# Substitutions in a minibinder against a fungal oxidoreductase

An arginine just beyond the end of a strand stands out on this target: the starting binder met it with a salt bridge, backbone hydrogen bonds and side-chain packing. It belongs to an NADP-dependent oxidoreductase domain-containing protein from Agaricomycetes, possibly represented here by a single domain.

Target sequence: MTPEQPTTNMPYVRLGKSGLKVSRLILGCMSYGSPEWQGWVLNEEEGLKHIKSAYDMGINAFDTANVYSNGLSEIILGKAIKQHNLPRDEIVVMTKLWGTVGRSTSDGLFWSSTTEIESKRYANQQGLSRKHIFESIKHSLERLQLDYVDLLQCSSRFLLS

Starting minibinder, 64 residues: MREITLKIGDYLYRLVEDDKGNPKEATLTDLKTGEAKKLHLENVDPETGKAISISLAPNSVSLQ

This is the structural model for those sequences.
């Protein structure tokens, strides 16, 4: 018998024109990963607590990206879902791809030129080629420990501001 | 005006909306230090119109 979840007063809204319902507030997971990536980023221990607390307050939607802490944000979200038994049927998991995921969690490849990225042996690991899309999805699902994500955003805009 | 608040860890997220649900102000307060900052409202996706993303990320880093 599955334990009942507590009730919530969180409003839920349609995500765009889809059939997905998300909490009025979506938890952005860019801030969970490694502080070595960006100083304002919280570590795994804090990230796991934040995700649980957000769910308990009625948030059912979590937005991450493969470049956030070079994959560690996705790992933390996946761990949180497993550790806290967040119900997969209810929660909406969103991630993103376009940029290069560095081999080290602290790598800052956001402003690197294509030539620089390729010279560091990251050829085919940026942009929207079919190869990069398929490899990125495969690695994101491995990090998240999920069989699918509910939304995949494929835009350089969130990386170029 | 209505106000929605969420305490997540040691951080308080505060969203102020008008009576039609349009966001007017979003703030993040670090409860250990008392420091508060405004969150960038253009994180609201115009196509969703109603879902608002919250995070600790500075607006200048989050794809400006």
């Amino acid at each position: 018998m599955t334990p009942e979840q507590p009730t919530t007063n969180m409003p839920y809204v349609r995500l765009g024109k889809s059939g997905l319902k998300v909490s009025r507030l979506i938890l952005g997971c860019m801030s969970y990963g490694s502080p070595e990536w960006q100083g304002w980023v919280l570590n795994e221990e804090e990230g796991l607590k934040h995700i649980k607390s957000a769910y308990d307050m009625g948030i059912n939607a979590f937005d991450t990206a493969n470049v956030y802490s070079n994959g560690l944000s996705e790992i933390i979200l996946g761990k949180a879902i497993k550790q806290h038994n967040l119900p997969r049927d209810e929660i909406v998991v969103m991630t993103k791809l376009w940029g290069t995921v560095g081999r080290s969690t602290s790598d800052g490849l956001f402003w690197s030129s294509t030539t620089e990225i390729e010279s560091k042996r990251y050829a085919n690991q940026q942009g929207l080629s079919r190869k990069h899309i398929f490899e990125s999805i495969k690695h994101s699902l491995e990090r998240l420990q999920l069989d699918y994500v509910d939304l995949l955003q494929c835009s350089s805009r969130f990386l170029l501001s | 005006m209505r106000e929605i608040t969420l305490k997540i860890g040691d951080y308080l997220y505060r969203l102020v909306e008008d009576d039609k649900g349009n966001p007017k102000e979003a703030t993040l307060t670090d409860l250990k230090t008392g420091e508060a900052k405004k969150l960038h409202l253009e994180n609201v996706d115009p196509e969703t119109g109603k879902a608002i993303s919250i995070s600790l990320a500075p607006n200048s880093v989050s794809l400006q």

Every structure and binding effect below came from computational prediction, so each is presumably a fair guess, but none was measured.

At the start, binder I52 and I54 paired their backbones with target R24, I26 and G28, while binder E17 supplied the salt bridge to R24. Binder L6 lay among target M10, L25, M57 and I59, and binder I8 and Y11 leaned on the target helix carrying H50. Binder A57, P58 and V61 gathered around target W40. Each round applied script-chosen substitutions to the template, the best binder so far, and was judged against it.

## Round 1: A57Q

A57Q weakened the modelled interaction. This loop alanine had rested on target W40, and glutamine kept that contact while also reaching target M30. Binder I52 lost its packing against target R24, but other contacts appeared, leaving no clear explanation. The starting design remained the template.

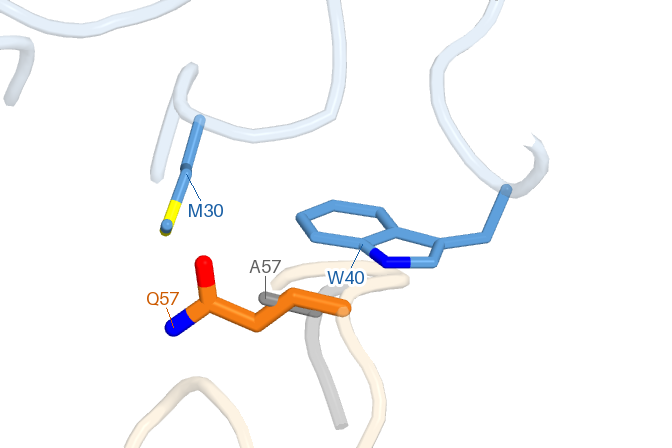
A57Q beside target M30 and W40, with the old side chain gray, the new one orange and target residues blue. The close-ups each come from a single predicted structure, whose polar contacts are dashed; only those that persist from model to model count as bonds in the text.

## Round 2: E17Q/L56V

With E17Q/L56V, the predicted interaction became much weaker. The pair removed the charge that bridged the binder's second strand to target R24 and shortened a loop leucine lying against target S31 and L42. The variant could not be placed reliably on the target, so its contacts were unknown, and either substitution may have been responsible.

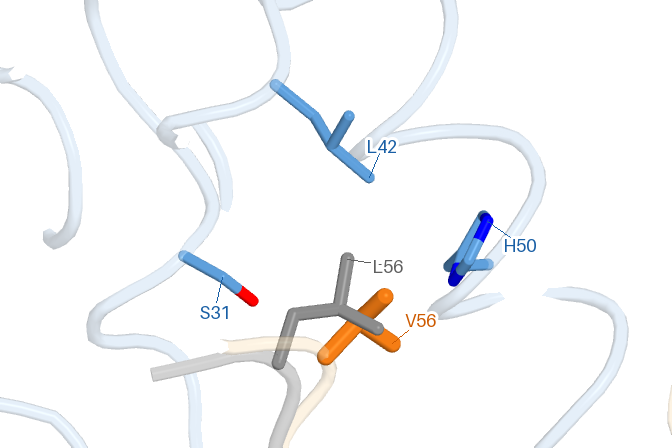
L56V with target S31, L42 and H50.

## Round 3: E17H/P58Y

E17H/P58Y gave a weaker modelled interaction. Histidine only grazed target R24, where glutamate had formed the salt bridge, and tyrosine found no lasting partner, where proline had sat against target W40. Either loss could have mattered, as could the loop stiffness that proline provides.

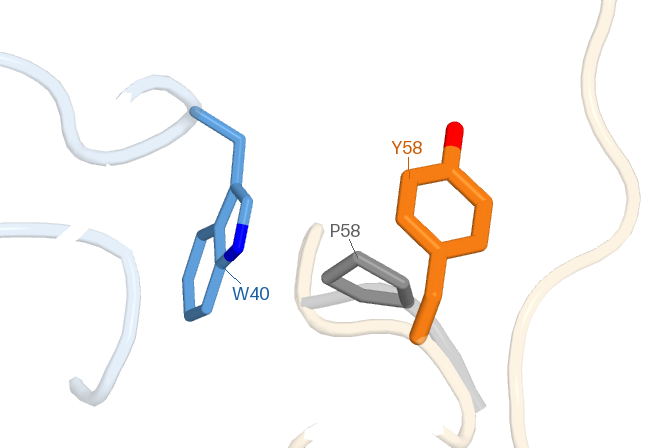
P58Y with target W40.

## Round 4: G9A/E42D/D45Y

The modelled interaction grew stronger with G9A/E42D/D45Y, which became the template. All three positions lay in loops. Glycine had hardly reached the target helix, whereas alanine settled against its H50 and made a backbone hydrogen bond to its S53. Binder position 45, previously unengaged, gained a hydrogen bond to target D63, while position 42 still had no regular partner. Both the alanine and the tyrosine plausibly helped, but their contributions could not be separated.

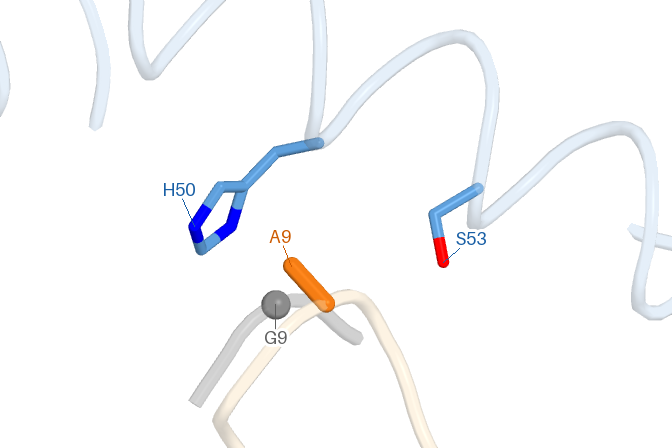
G9A with target H50 and S53.

## Round 5: K7L/S55H/S62Y

K7L/S55H/S62Y made the computed interaction weaker. Binder position 7 stayed at the fringe of the helix, and histidine lay against target G28 as serine had. The tyrosine gained packing with target M30 and a hydrogen bond to the backbone of target L160. However, binder L56 let go of target S31, and binder K32 came near the like charge of target K49, which may have outweighed the gains.

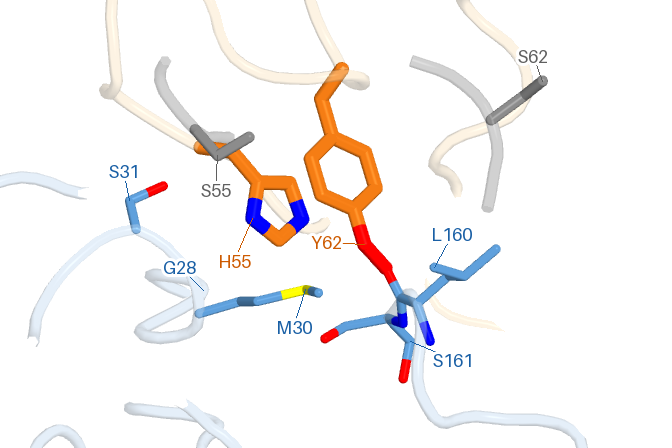
S62Y and S55H with target G28, M30, S31, L160 and S161, the old binder overlaid on the new pose.

## Round 6: A9L

A9L strengthened the modelled interaction and was carried forward. Leucine preserved the backbone hydrogen bond to target S53 and extended the loop's packing from target H50 to K49 and S53 as well. Even polar residues offer surfaces a leucine can cover, such as lysine's carbon chain and histidine's ring. As the only substitution, it earned the credit, probably through this broader fit.

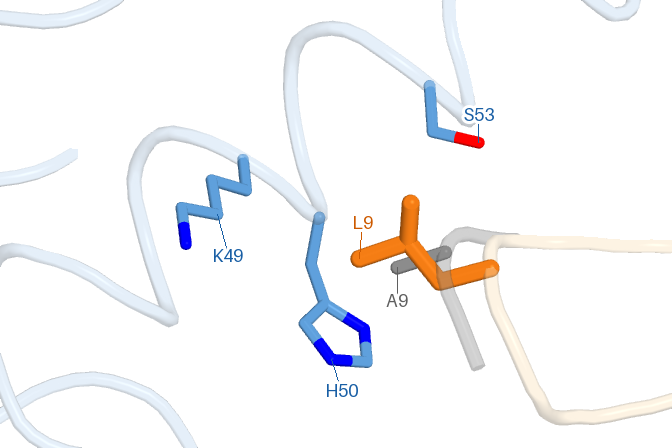
A9L with target K49, H50 and S53.

## Round 7: V61I/Q64N

V61I/Q64N left the predicted interaction about the same, and the template stood. In the binder's tail, isoleucine stayed on target M30 and W40 while trading target L160 for W111. The terminal asparagine gave up glutamine's backbone pairing with target R157 and F158, along with the packing nearby. Those contacts perhaps mattered little, unless the isoleucine compensated.

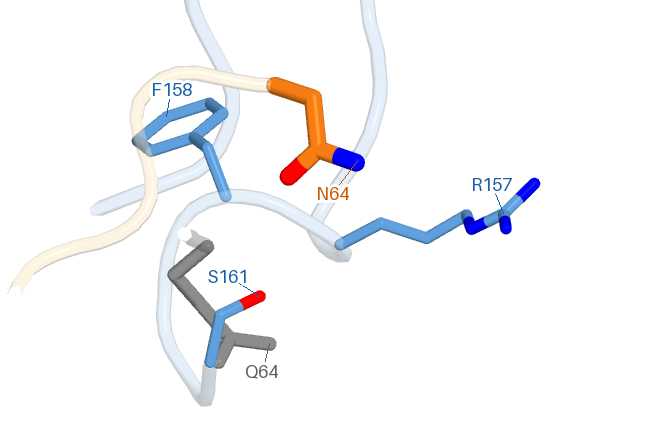
Q64N with target R157, F158 and S161, the old binder overlaid on the new pose.

## Round 8: K7L/Y45L/N59Q

The modelled interaction weakened under K7L/Y45L/N59Q. In this template, binder Y45 lay against target L15 and L151; leucine kept L151 but met target Q153 in place of L15. Binder position 7 remained marginal and position 59 unengaged. Losing the broad aromatic ring is one possible cause, although K7L had now appeared in two unfavorable combinations.

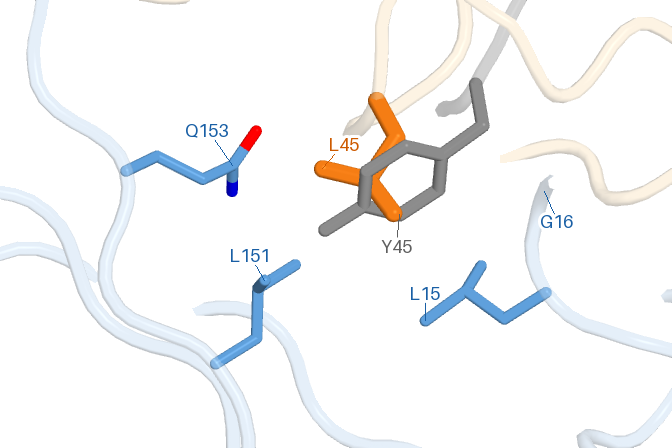
Y45L with target L15, G16, L151 and Q153.

## Round 9: I8S/L9S/I52R

I8S/L9S/I52R greatly weakened the computed interaction. Binder S8 hydrogen-bonded to target S53 and touched M57 but lost isoleucine's hold on H50 and A54, while binder S9 disengaged from the helix. The arginine maintained the strand pairing. The binder shifted, and its L6 left target M10 and L25, suggesting that small polar side chains could not anchor it on the helix, though the arginine may have contributed.

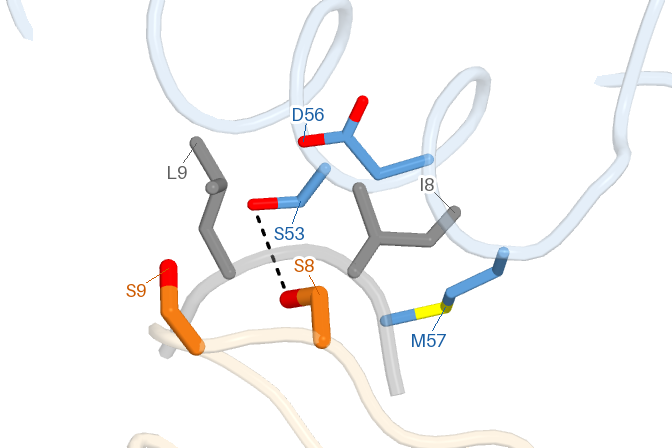
I8S and L9S with target S53, D56 and M57, the old binder overlaid on the new pose.

## Round 10: S53A/A57V

After S53A/A57V, the modelled interaction was far weaker. Binder position 53, in the pairing strand, only brushed the target before and after. The template's A57 had lain on target M30 and W40, whereas valine sat against target S31 and L42. Binder I8 also lost target H50. Together with round 1, this hinted that position 57 suits a small residue, but valine was not tested alone.

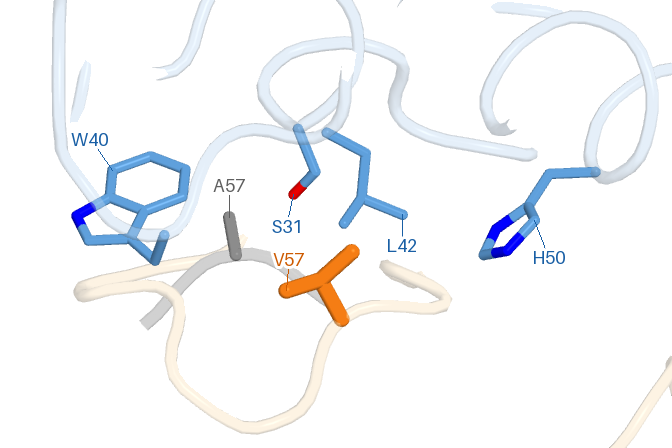
A57V with target S31, W40, L42 and H50, the old binder overlaid on the new pose.

## Round 11: L56I

L56I made no appreciable difference to the predicted interaction and was not kept. Isoleucine retained the loop's contact with target L42 and added target S31. A similarly sized hydrophobic side chain apparently served equally well.

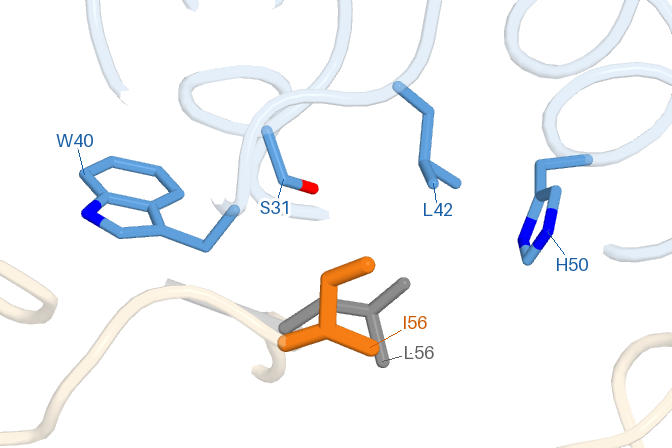
L56I with target S31, W40, L42 and H50.

## Round 12: I4V/P58E/N59P

I4V/P58E/N59P produced a much weaker modelled interaction. In the binder's first strand, the shorter valine no longer reached target P11. Glutamate merely skimmed target W40, where proline's ring had rested, and position 59 still lacked a partner. Lost nonpolar packing may explain the result, though moving the proline could also have strained the loop.

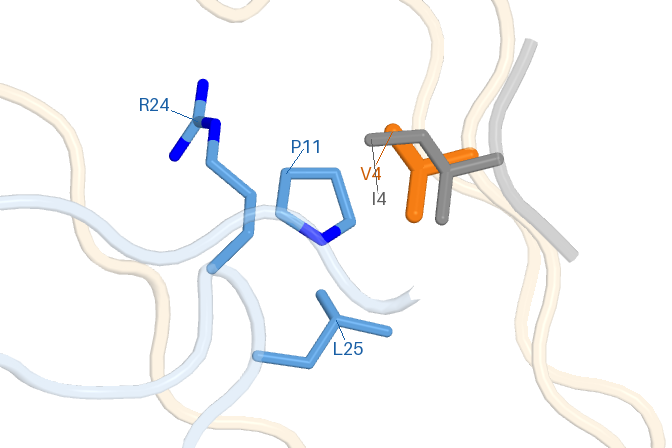
I4V with target P11, R24 and L25.

## Round 13: L6Y/G21S

The computed interaction weakened sharply with L6Y/G21S. Serine preserved glycine's backbone hydrogen bond to target R24. Tyrosine kept target M10 and L25, added P11 and hydrogen-bonded to the backbone of N9, but abandoned M57 and I59. Binder I8 also came away from target H50 and A54. The ring was probably a poor fit for the hydrophobic patch that leucine had occupied.

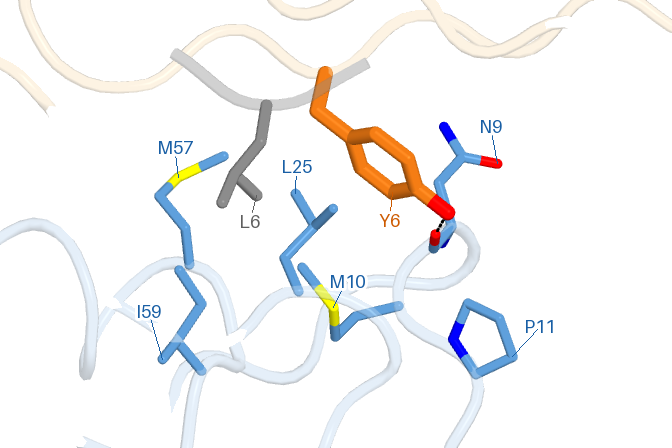
L6Y with target N9, M10, P11, L25, M57 and I59.

## Round 14: S62K

With S62K, the modelled interaction was essentially unchanged, so the template stayed. The tail serine had no persistent contact, and lysine only grazed target F158 and S161, consistent with a peripheral position.

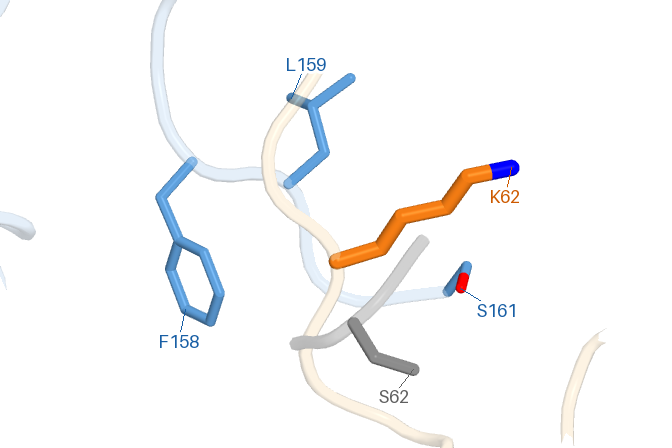
S62K with target F158, L159 and S161.

## Round 15: N43L/I52Q

N43L/I52Q made the predicted interaction stronger and became the template. Glutamine kept the backbone pairing with target R24 and I26 and added packing against target L25, perhaps helped by its longer, flexible chain. Binder loop position 43 had no stable contact either way, although nearby T48 gained one with target K17. The leucine might have acted through loop shape, so neither substitution could take sole credit.

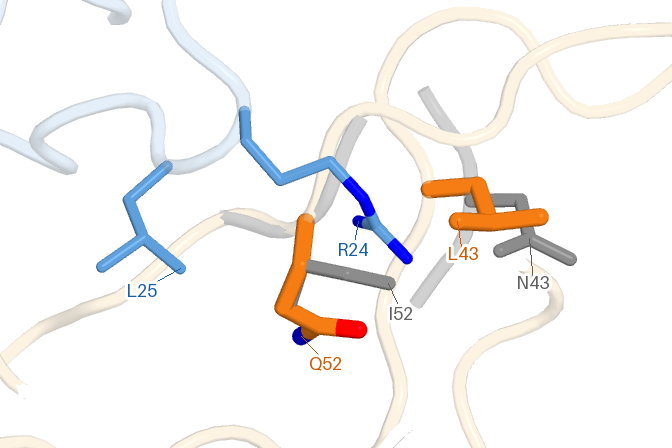
I52Q and N43L with target R24 and L25.

## Round 16: Y13I/Q52I/S62K

Y13I/Q52I/S62K left the modelled interaction much weaker. Restoring isoleucine at binder position 52 preserved the strand pairing but removed its packing on target L25. Binder positions 13 and 62, previously unengaged, made only glancing contact with target L25 and L160, respectively. Elsewhere, binder L6 lost target I59 and binder I8 lost target H50, suggesting a wider disturbance.

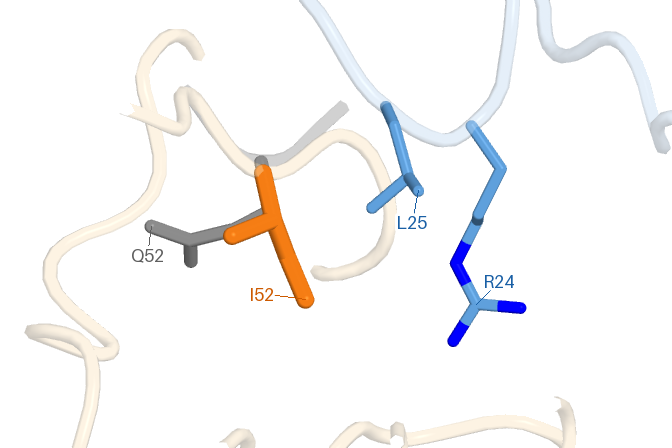
Q52I with target R24 and L25.

## Round 17: Y13I

Y13I alone greatly weakened the modelled interaction, so it could have accounted for the previous result. This second-strand tyrosine had no steady partner on the target, and isoleucine scarcely reached target L25. Yet binder I8 and Y11 both lost target H50, and binder L15 lost target L25. The tyrosine probably supported the binder's own fold, holding its neighbors in position.

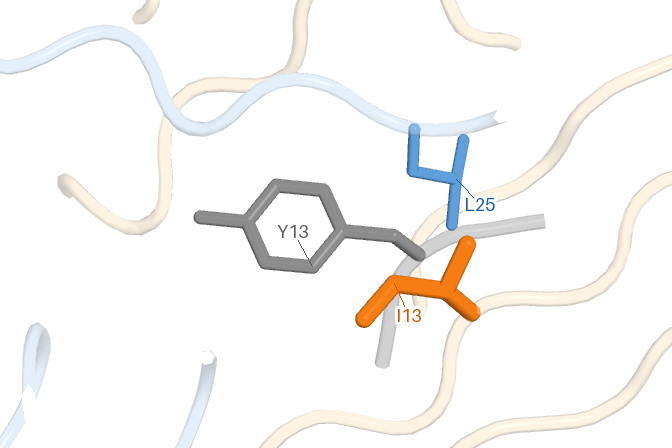
Y13I with target L25.

## The resulting design: G9L/E42D/N43L/D45Y/I52Q

The best design came from round 15 and included the changes retained from rounds 4 and 6. Its modelled interaction was far stronger than that of the starting binder, and its interface was predicted with confidence.

Final sequence: MREITLKILDYLYRLVEDDKGNPKEATLTDLKTGEAKKLHLDLVYPETGKAQSISLAPNSVSLQ

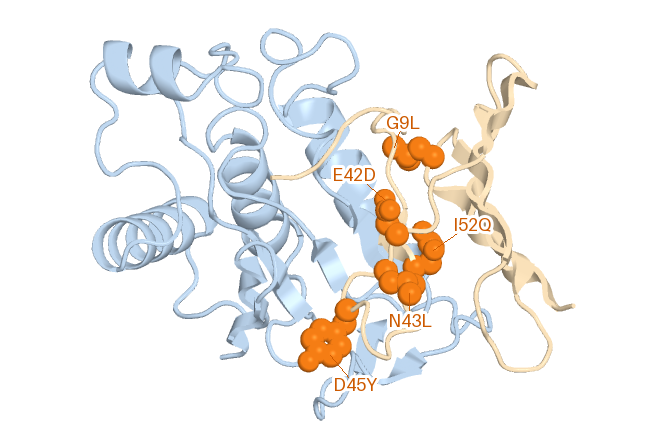
The whole final complex, with the target pale blue, the binder pale orange and side chains that differ from the start as orange spheres.

## What this target wants from a binder

The predictions favored a binder strand whose positions 52 and 54 paired with the backbone of target R24, I26 and G28, flanked by well-fitted nonpolar side chains. On one side, binder L6 occupied the patch around target L25 and M57, while binder I8, L9 and Y11 covered the helix around target H50. Leucine at position 9 was the one gain traced to a single substitution. On the other side, they favored binder leucine or isoleucine at 56 against target L42, and a small A57 with P58 against target W40.

The best model also kept acidic binder E17 opposite target R24 and carried binder Y45 and Q52, though the evidence for these came only from combined substitutions. The predictions argued against binder glutamine at 57 and isoleucine at 13, and less directly against serines at 8 and 9, tyrosine at 6, or replacing E17 or P58. Changes in the binder's tail brought no predicted benefit, whereas its Y13 was worth preserving even without a lasting contact with the target.